The surface that this binder covers on phosphopantetheine adenylyltransferase is part helix and part loop, a mix of hydrophobic and charged side chains. The binder is a helical minibinder of 94 residues.

The target sequence is: MREQATLAVCAGSFDPVTPGHLDVIIRAAGLFDRVIALVAVNPAKEGRHPIPRRVAMLREELSHPRVTVDSWDGLLVDYCRKVGADVLVRGVRTHADVAQELSMAEMNLAVAGVRTVFLPTSPGLGHVSSTLVTELGDSDGGAAAPA

The starting binder is: SNEEDKAELRKFKKRPKGMSKKEQQGYYNIFMKWVNKIGNAIREKKARIKELEEAGDPALEEELERARADLKKKQHLHEMYKQKAKILKKLLNQ

The two are predicted to dock like this:
């Protein structure tokens, strides 16, 4: 008998959030008991929108009982330890993005026991796909910079 | 501030206590990956700032000032990550 609720983190820059991002988050909410949509800071990139604005935009677009929104400026694996999340969910579009994300996913597993689930972008959001892949490619294992 | 940085590094020195060597190596690898990525971003930002300075276009002055502030922020984070990686490397060599 399973007694423990599952918790997943969907991390990205969300700068700004796109329909493809929302699709991945909602699909994750269908797979896990709770999902955190996490605005993660990437210090290698200059963001377009301030973090509080990105959080606000996500909250405006997400109205789902299993989804909450947060932000983080440290290592993503440290966030997962903090909130008790064992799984990261990443949307992917291209083979090249998977290869890059796979390297960080292996490191996150080794360091913190955090598993990564990759969800392909839904075909019904084709105009979003290249934008979503670009956002996920910038995240490098969750985008969050170490504190 | 320099005092905040020193306090953060002192706090960080205590974090690896209780980590296995494998965990310490993993964190080192993560920090070094970000050191490299931030280093690349610093080089790109410096090149962009040079372009803006040589253009001398008053319409771009606000972009130039934001780029200089961003560069300073990235340089600070780059140095902090290098110091944290150095702390881990020292422990791994013991």
């Amino acid at each position: 008998m399973r007694e423990q609720a599952t918790l997943a983190v969907c991390a990205g820059s969300f700068d700004p959030v796109t329909p493809g991002h929302l699709d991945v988050i909602i699909r994750a909410a269908g797979l896990f008991d709770r999902v955190i949509a996490l605005v993660a800071v990437n210090p290698a990139k200059e963001g377009r929108h301030p973090i509080p604005r990105r959080v606000a935009m996500l909250r405006e677009e997400l109205s789902h009982p299993r989804v909450t929104v947060d932000s983080w400026d440290g290592l993503l694996v440290d966030y997962c330890r903090k909130v008790g999340a064992d799984v990261l969910v990443r949307g992917v579009r291209t083979h090249a993005d998977v290869a890059q994300e796979l390297s960080m996913a292996e490191m996150n597993l080794a360091v913190a026991g955090v598993r990564t689930v990759f969800l392909p972008t839904s075909p019904g959001l084709g105009h979003v796909s290249s934008t979503l892949v670009t956002e996920l490619g910038d995240s490098d294992g969750g985008a969050a910079a170490p504190a | 501030s320099n005092e905040e940085d020193k306090a953060e590094l002192r706090k960080f020195k205590k974090r690896p206590k209780g980590m296995s060597k494998k965990e310490q190596q993993g964190y080192y690898n993560i920090f070094m990956k970000w050191v490299n990525k931030i280093g690349n971003a610093i080089r790109e930002k410096k090149a962009r700032i040079k372009e803006l300075e040589e253009a001398g276009d008053p319409a771009l002055e606000e972009e130039l000032e934001r780029a200089r502030a961003d560069l300073k922020k990235k340089q600070h984070l780059h140095e902090m990550y290098k110091q944290k990686a150095k702390i881990l490397k020292k422990l791994l060599n013991q």

The target's helices supply V77, D78, R81, Q100, M104, M107, N108, A110 and V111 to the site, and its loops supply V41 to E46 and D73 to L75. Every structure and effect described here comes from computational prediction, and none is measured. Each candidate is compared with the baseline, meaning the best design so far. At first this is the starting binder, which cannot be placed on the target with confidence.

What happens with N29Y+K84M, one swap in the binder's second helix and one in its third? The candidate is predicted to bind worse. A small amide becomes an aromatic ring and a lysine becomes an uncharged methionine, yet the added hydrophobic surface brings no dependable binding position. There are no trustworthy contacts to explain the decline, and both swaps are dropped.

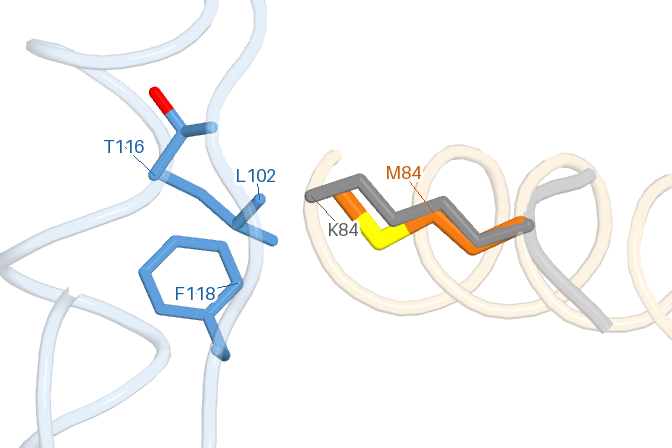
K84M is shown near target L102, T116 and F118, with the old binder laid onto the new pose, the old side chain gray, the new one orange and target residues blue. The close-ups each come from a single predicted structure, whose polar contacts are dashed; only those that persist from model to model count as bonds in the text.

How does A41G+A85L fare? This pair is expected to reduce affinity. Glycine may loosen the binder's second helix, and leucine needs more room than alanine in the third, so either could be responsible. The placement is uncertain both before and after, which leaves these as guesses. The starting binder remains the baseline.

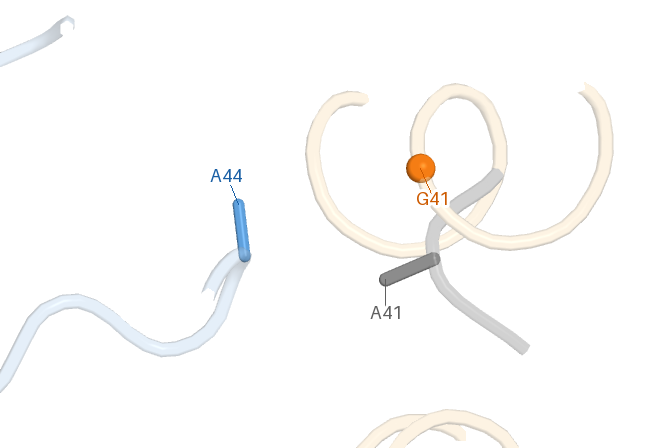
A41G is shown beside target A44.

What does F31Y+K33F do in the second helix? The binder is predicted to bind far better, and it now takes up a well-defined position. Its Y31 rests against target L75, while F33 lies on target M104 and M107. Those methionines are plausibly poor neighbors for lysine's long, positive side chain, although this candidate cannot apportion credit between the swaps. Both are carried forward in the new baseline.

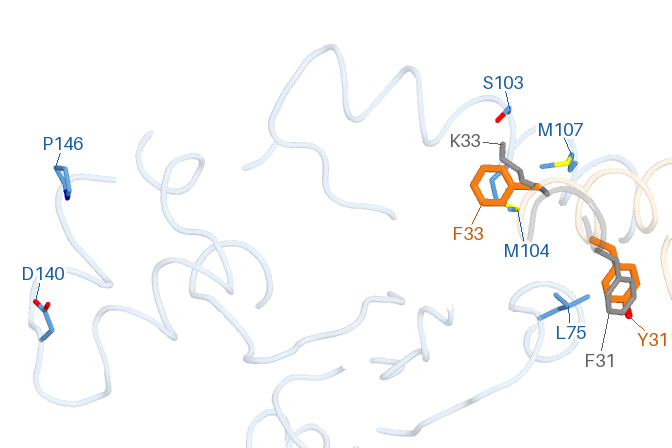
F31Y+K33F is shown with target residues including L75, M104 and M107.

What follows from R15V+E23S? Affinity is expected to fall sharply. In the baseline, binder R15 in the first helix forms a salt bridge with target D78, despite sitting near the like charge of target R81, and binder E23 pairs with that same R81. Valine and serine can make neither bridge, and the binder's placement becomes unreliable. Lost charge pairing is a likely cause, though the two positions need not matter equally. Neither swap is kept.

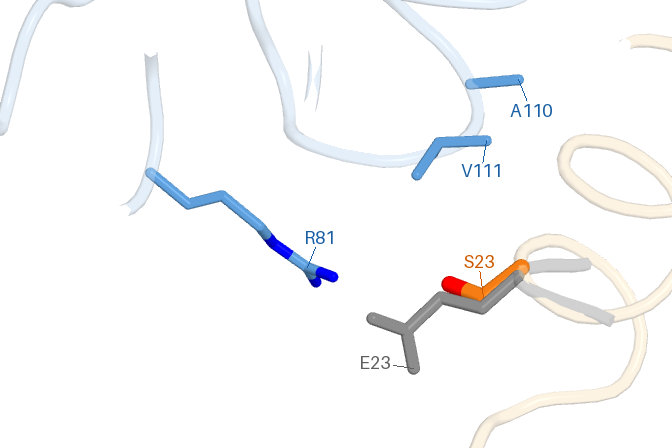
E23S is shown near target R81, A110 and V111, with the variant laid onto the earlier design's pose.

What is the effect of L77Y in the binder's third helix? It is expected to enhance affinity. The leucine touches target P43, whereas the tyrosine also reaches target V41 and D73 and makes a hydrogen bond to D73. Elsewhere, binder K37 comes to rest on target A44. Tyrosine seems to suit this spot because its ring can cover nonpolar loop residues while its hydroxyl finds a polar partner. Y77 joins the baseline.

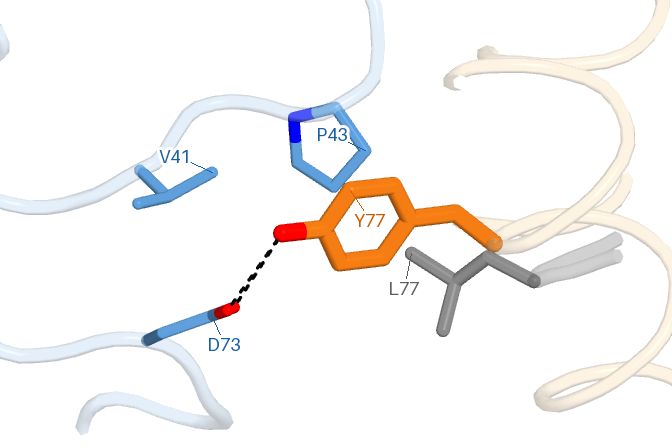
L77Y is shown with target V41, P43 and D73.

Does reversing a charge with R66E matter? Predicted affinity stays about the same. Binder R66, in the third helix, only grazes target E46, and the glutamate puts a like charge near that residue. Repulsion might be anticipated, but the position is probably too peripheral for it to count. The baseline keeps R66.

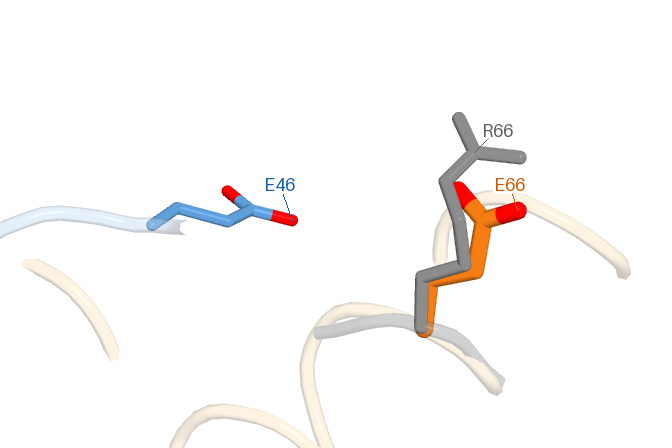
R66E is shown beside target E46.

How does the binder respond to I38L+D70Y? It is predicted to bind far worse. In the second helix, I38 lies against target P43, and L38 touches both P43 and A44. In the third, D70 presses against the like-charged target E46, while Y70 contacts target E46 and G47 and hydrogen bonds to the G47 backbone. These look like gains, set against the loss of binder A41's contact with target A44, so the contacts do not readily explain so large a drop. The pair is discarded.

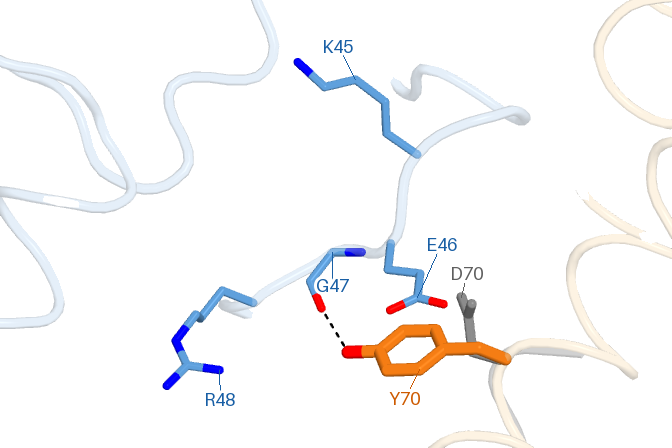
D70Y is shown with target K45, E46, G47 and R48.

What about R15K+E23Q? The candidate is predicted to bind about as well as the baseline, which stays in place. Binder K15 preserves the salt bridge to target D78 without arginine's close approach to target R81. Binder Q23 gives up the bridge to R81 and merely brushes target V111. That bridge therefore looks dispensable here, which suggests that the missing positive charge at position 15 matters more in R15V+E23S, although serine at 23 may have a cost of its own.

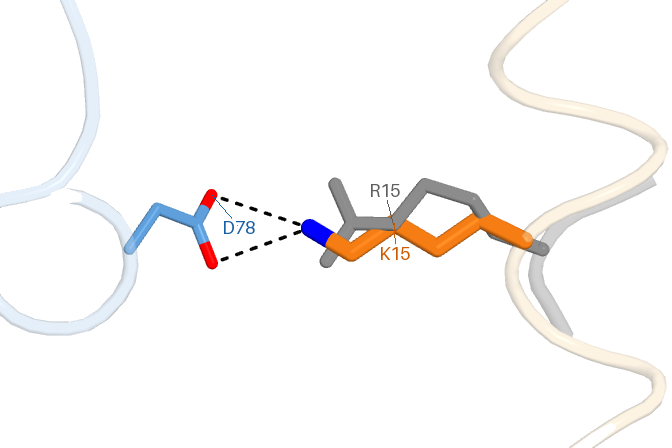
R15K is shown beside target D78.

What comes of Y27Q+I30V in the second helix? These swaps are expected to reduce affinity. Binder Y27 lies across target L75, V77, D78 and V111 and hydrogen bonds to D78 and R81, but glutamine retains only the bond to D78. Binder I30 contacts target L75, M104, M107 and V111, while the shorter valine lets go of M104 and V111 and picks up target A147. Thinner coverage of the hydrophobic patch is a reasonable explanation, with each swap's share unknown. Y27 and I30 stay.

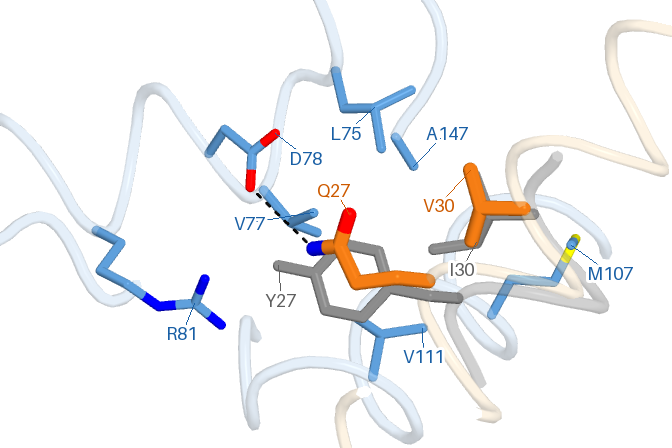
Y27Q+I30V is shown with target residues including L75, V77, D78, R81, M107 and V111.

Does adding a hydroxyl through F33Y make a difference? Expected affinity is essentially unchanged. Either ring sits on target M104 and M107, and the hydroxyl gains no hydrogen bond to the target, so it appears to be tolerated without contributing. The baseline retains F33.

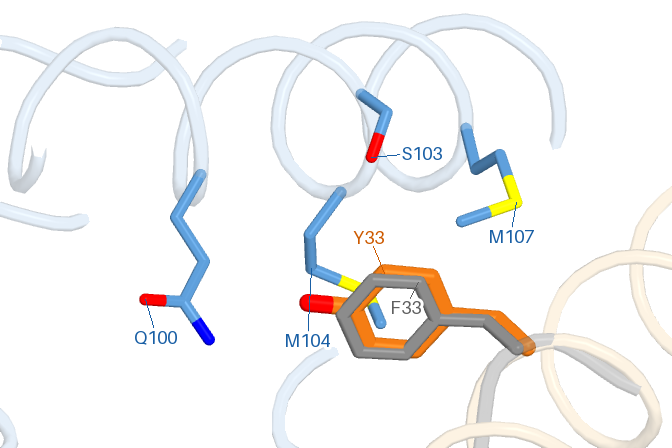
F33Y is shown with target Q100, S103, M104 and M107.

What does R15K do alone? The binder is predicted to bind neither better nor worse. Lysine, like arginine, forms a salt bridge with target D78, and relief from the nearby charge of target R81 brings no evident benefit. Either positive side chain seems to serve, and R15 remains. Since the result matches that of R15K+E23Q, it also indicates that E23Q has little effect alongside K15.

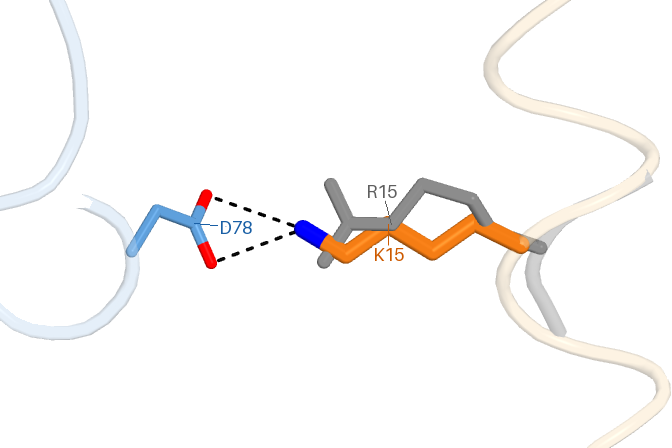
The single swap R15K is shown with target D78.

Where does Y27L+I38R lead? It is expected to reduce affinity greatly, and the binder no longer has a clear position on the target. Leucine cannot supply the hydrogen bonds that binder Y27 makes to target D78 and R81. Arginine brings a long, charged side chain to the place where binder I38 meets the nonpolar ring of target P43. Either change could unsettle the interface, and neither is carried forward.

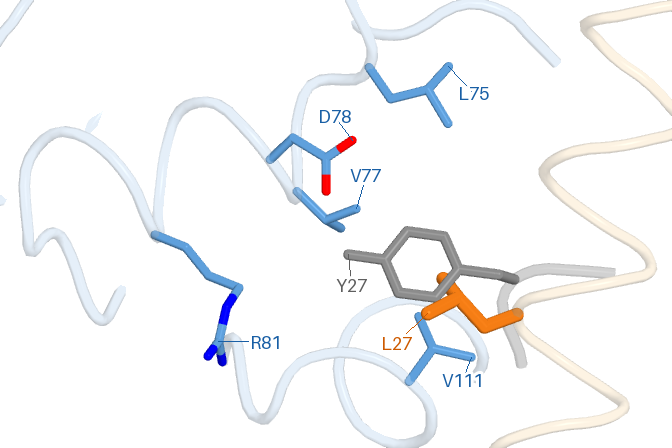
Y27L is shown with target L75, V77, D78, R81 and V111.

How does K22R+K74V compare with the baseline? It is predicted to bind much worse, with a placement too uncertain to read contacts from. Binder K22, in the second helix, only skims target A110. Binder K74, in the third, lies along target A44 and K45 and hydrogen bonds to the backbone of the latter. The branched valine may fit poorly against this loop, but the effects of the two swaps are not separated. Both are set aside.

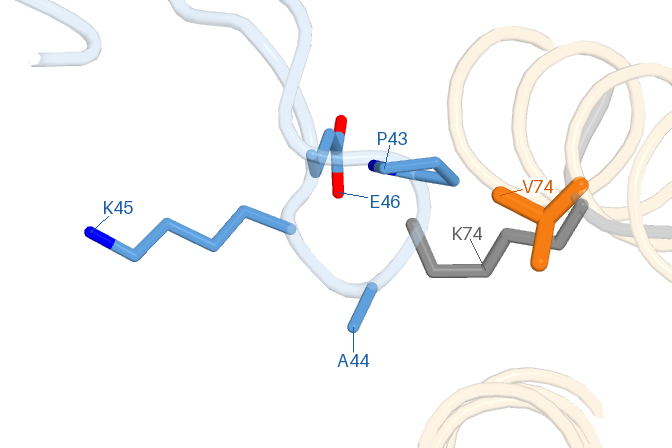
K74V is shown near target P43, A44, K45 and E46, with the variant laid onto the earlier design's pose.

What results when Y31F+F33Y moves a hydroxyl from one ring to the other? The candidate is predicted to bind much as the baseline does, and it is not adopted. Binder F31 meets target L75 just as Y31 does, and Y33 stays on target M104 and M107. Because F33Y alone also changes little, the hydroxyl at 31 appears unnecessary. By inference, replacing K33 is the likelier source of the gain from F31Y+K33F.

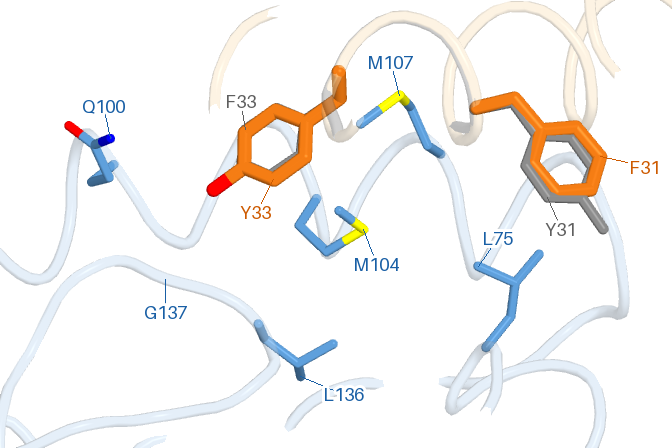
Y31F+F33Y is shown with target residues including L75, Q100, M104 and M107.

What does K74P do in the third helix? Predicted affinity holds about level, even though proline often disrupts helices. Binder P74 still touches target A44, and neighboring binder K73 takes over the hydrogen bond to the target K45 backbone while also contacting target E46. Meanwhile, binder W34 parts from target N42, binder K37 from target A44, and binder K45 loses its salt bridge to target E46. The substitute bond may offset these losses. Lysine at 74 does not seem to be required, so its absence alone is unlikely to explain K22R+K74V. The baseline is unchanged.

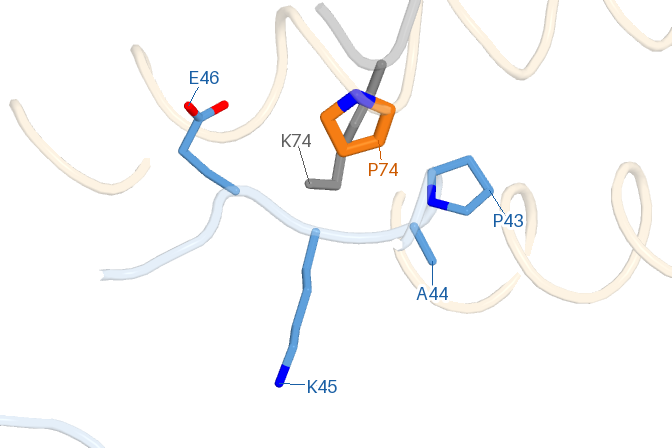
K74P is shown with target P43, A44, K45 and E46.

How does the binder fare with F33L? It is expected to have about the same affinity. Leucine reaches target M104 and M107 as phenylalanine does, while binder K37 slips away from target A44. An aromatic ring is apparently not needed to cover these flexible methionines. With nothing gained, F33 stays.

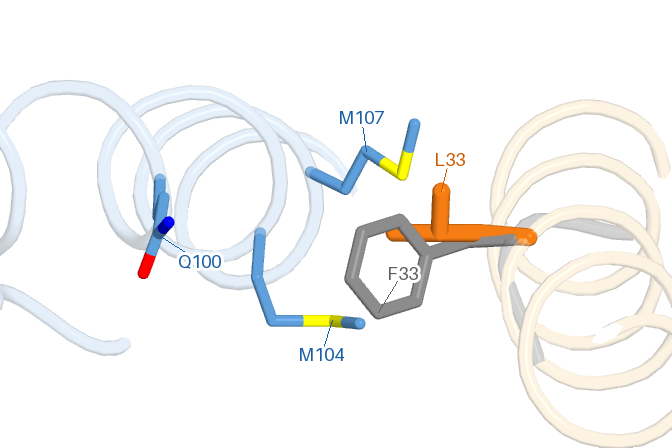
F33L is shown with target Q100, M104 and M107.

And what if F33D puts a negative charge there? Predicted binding is again about equal to that of the baseline, which keeps F33. The aspartate still contacts target M104 and M107, and binder K37 again leaves target A44. A small acid would ordinarily be a poor partner for methionines, so the position may be partly open to solvent. With phenylalanine, tyrosine, leucine and aspartate all comparable, the earlier gain may owe more to removing lysine than to adding hydrophobic surface.

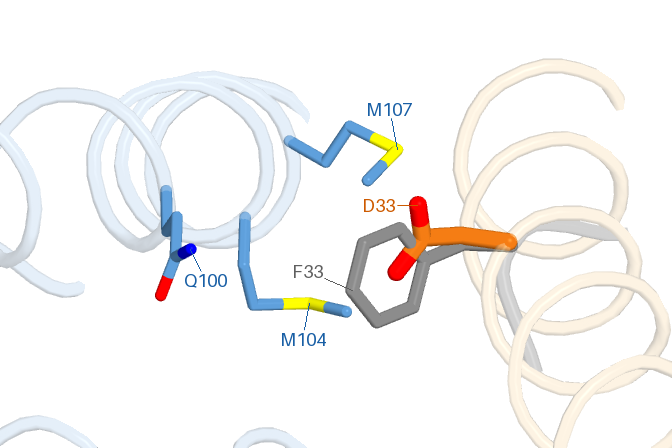
F33D is shown with target Q100, M104 and M107.

What is the effect of shortening a second-helix side chain with K37S? The swap is expected neither to enhance nor to reduce affinity appreciably. Binder K37 leans on target A44, which serine hardly reaches. That contact seems to contribute little, in keeping with the other candidates that lose it at no clear cost. The baseline retains K37.

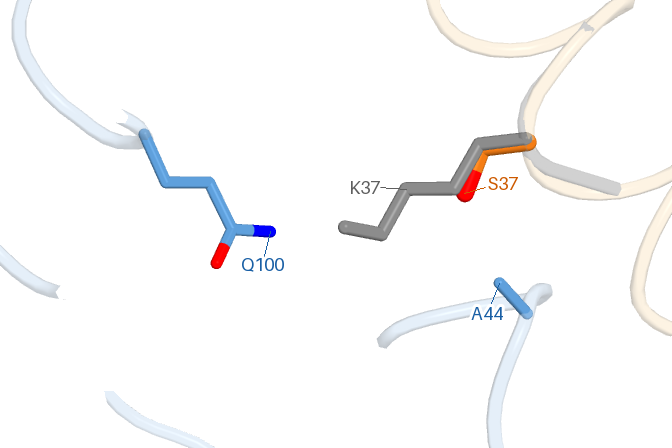
K37S is shown with target A44 and Q100.

The best design of the series carries F31Y+K33F+L77Y. It is predicted to bind far better than the starting binder, and its modelled interface is a confident one.

Its sequence is: SNEEDKAELRKFKKRPKGMSKKEQQGYYNIYMFWVNKIGNAIREKKARIKELEEAGDPALEEELERARADLKKKQHYHEMYKQKAKILKKLLNQ

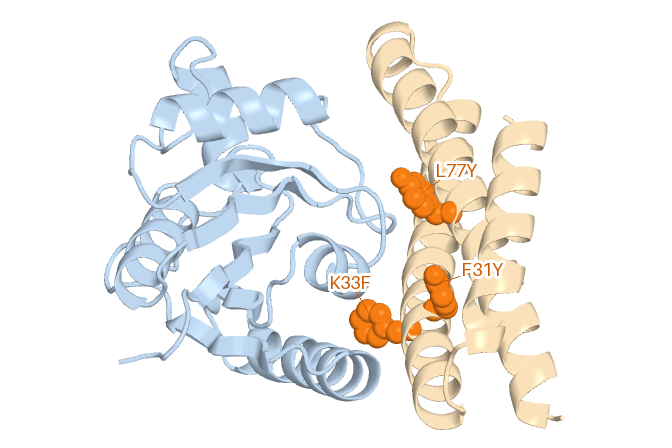
The whole final complex is shown with the target pale blue, the binder pale orange and the side chains changed by F31Y+K33F+L77Y as orange spheres.

For this target, the predictions favor a binder helix that covers the hydrophobic patch of target L75, V77, M104, M107 and V111. Tyrosine at binder position 27 combines that coverage with hydrogen bonds to target D78 and R81, and isoleucine at 30 fills in beside it. Either phenylalanine or tyrosine serves at 31. Position 33 accepts aromatic, aliphatic and even acidic side chains, with lysine the one to be wary of. At 15, arginine or lysine supplies a positive partner for target D78, while the bridge from binder E23 to target R81 appears optional.

On the target's loops, the clearest preference is for tyrosine over leucine at binder position 77, where it spans target V41 and P43 and bonds to D73. Binder W34 and I38 also rest on target P43, and positions 37 and 66 tolerate the swaps tried there. The predictions argue against stripping the charges from binder 15 and 23 together, shrinking 27 and 30 together, and the pairs Y27L+I38R, I38L+D70Y and K22R+K74V, although in none of these can one swap be singled out as the cause.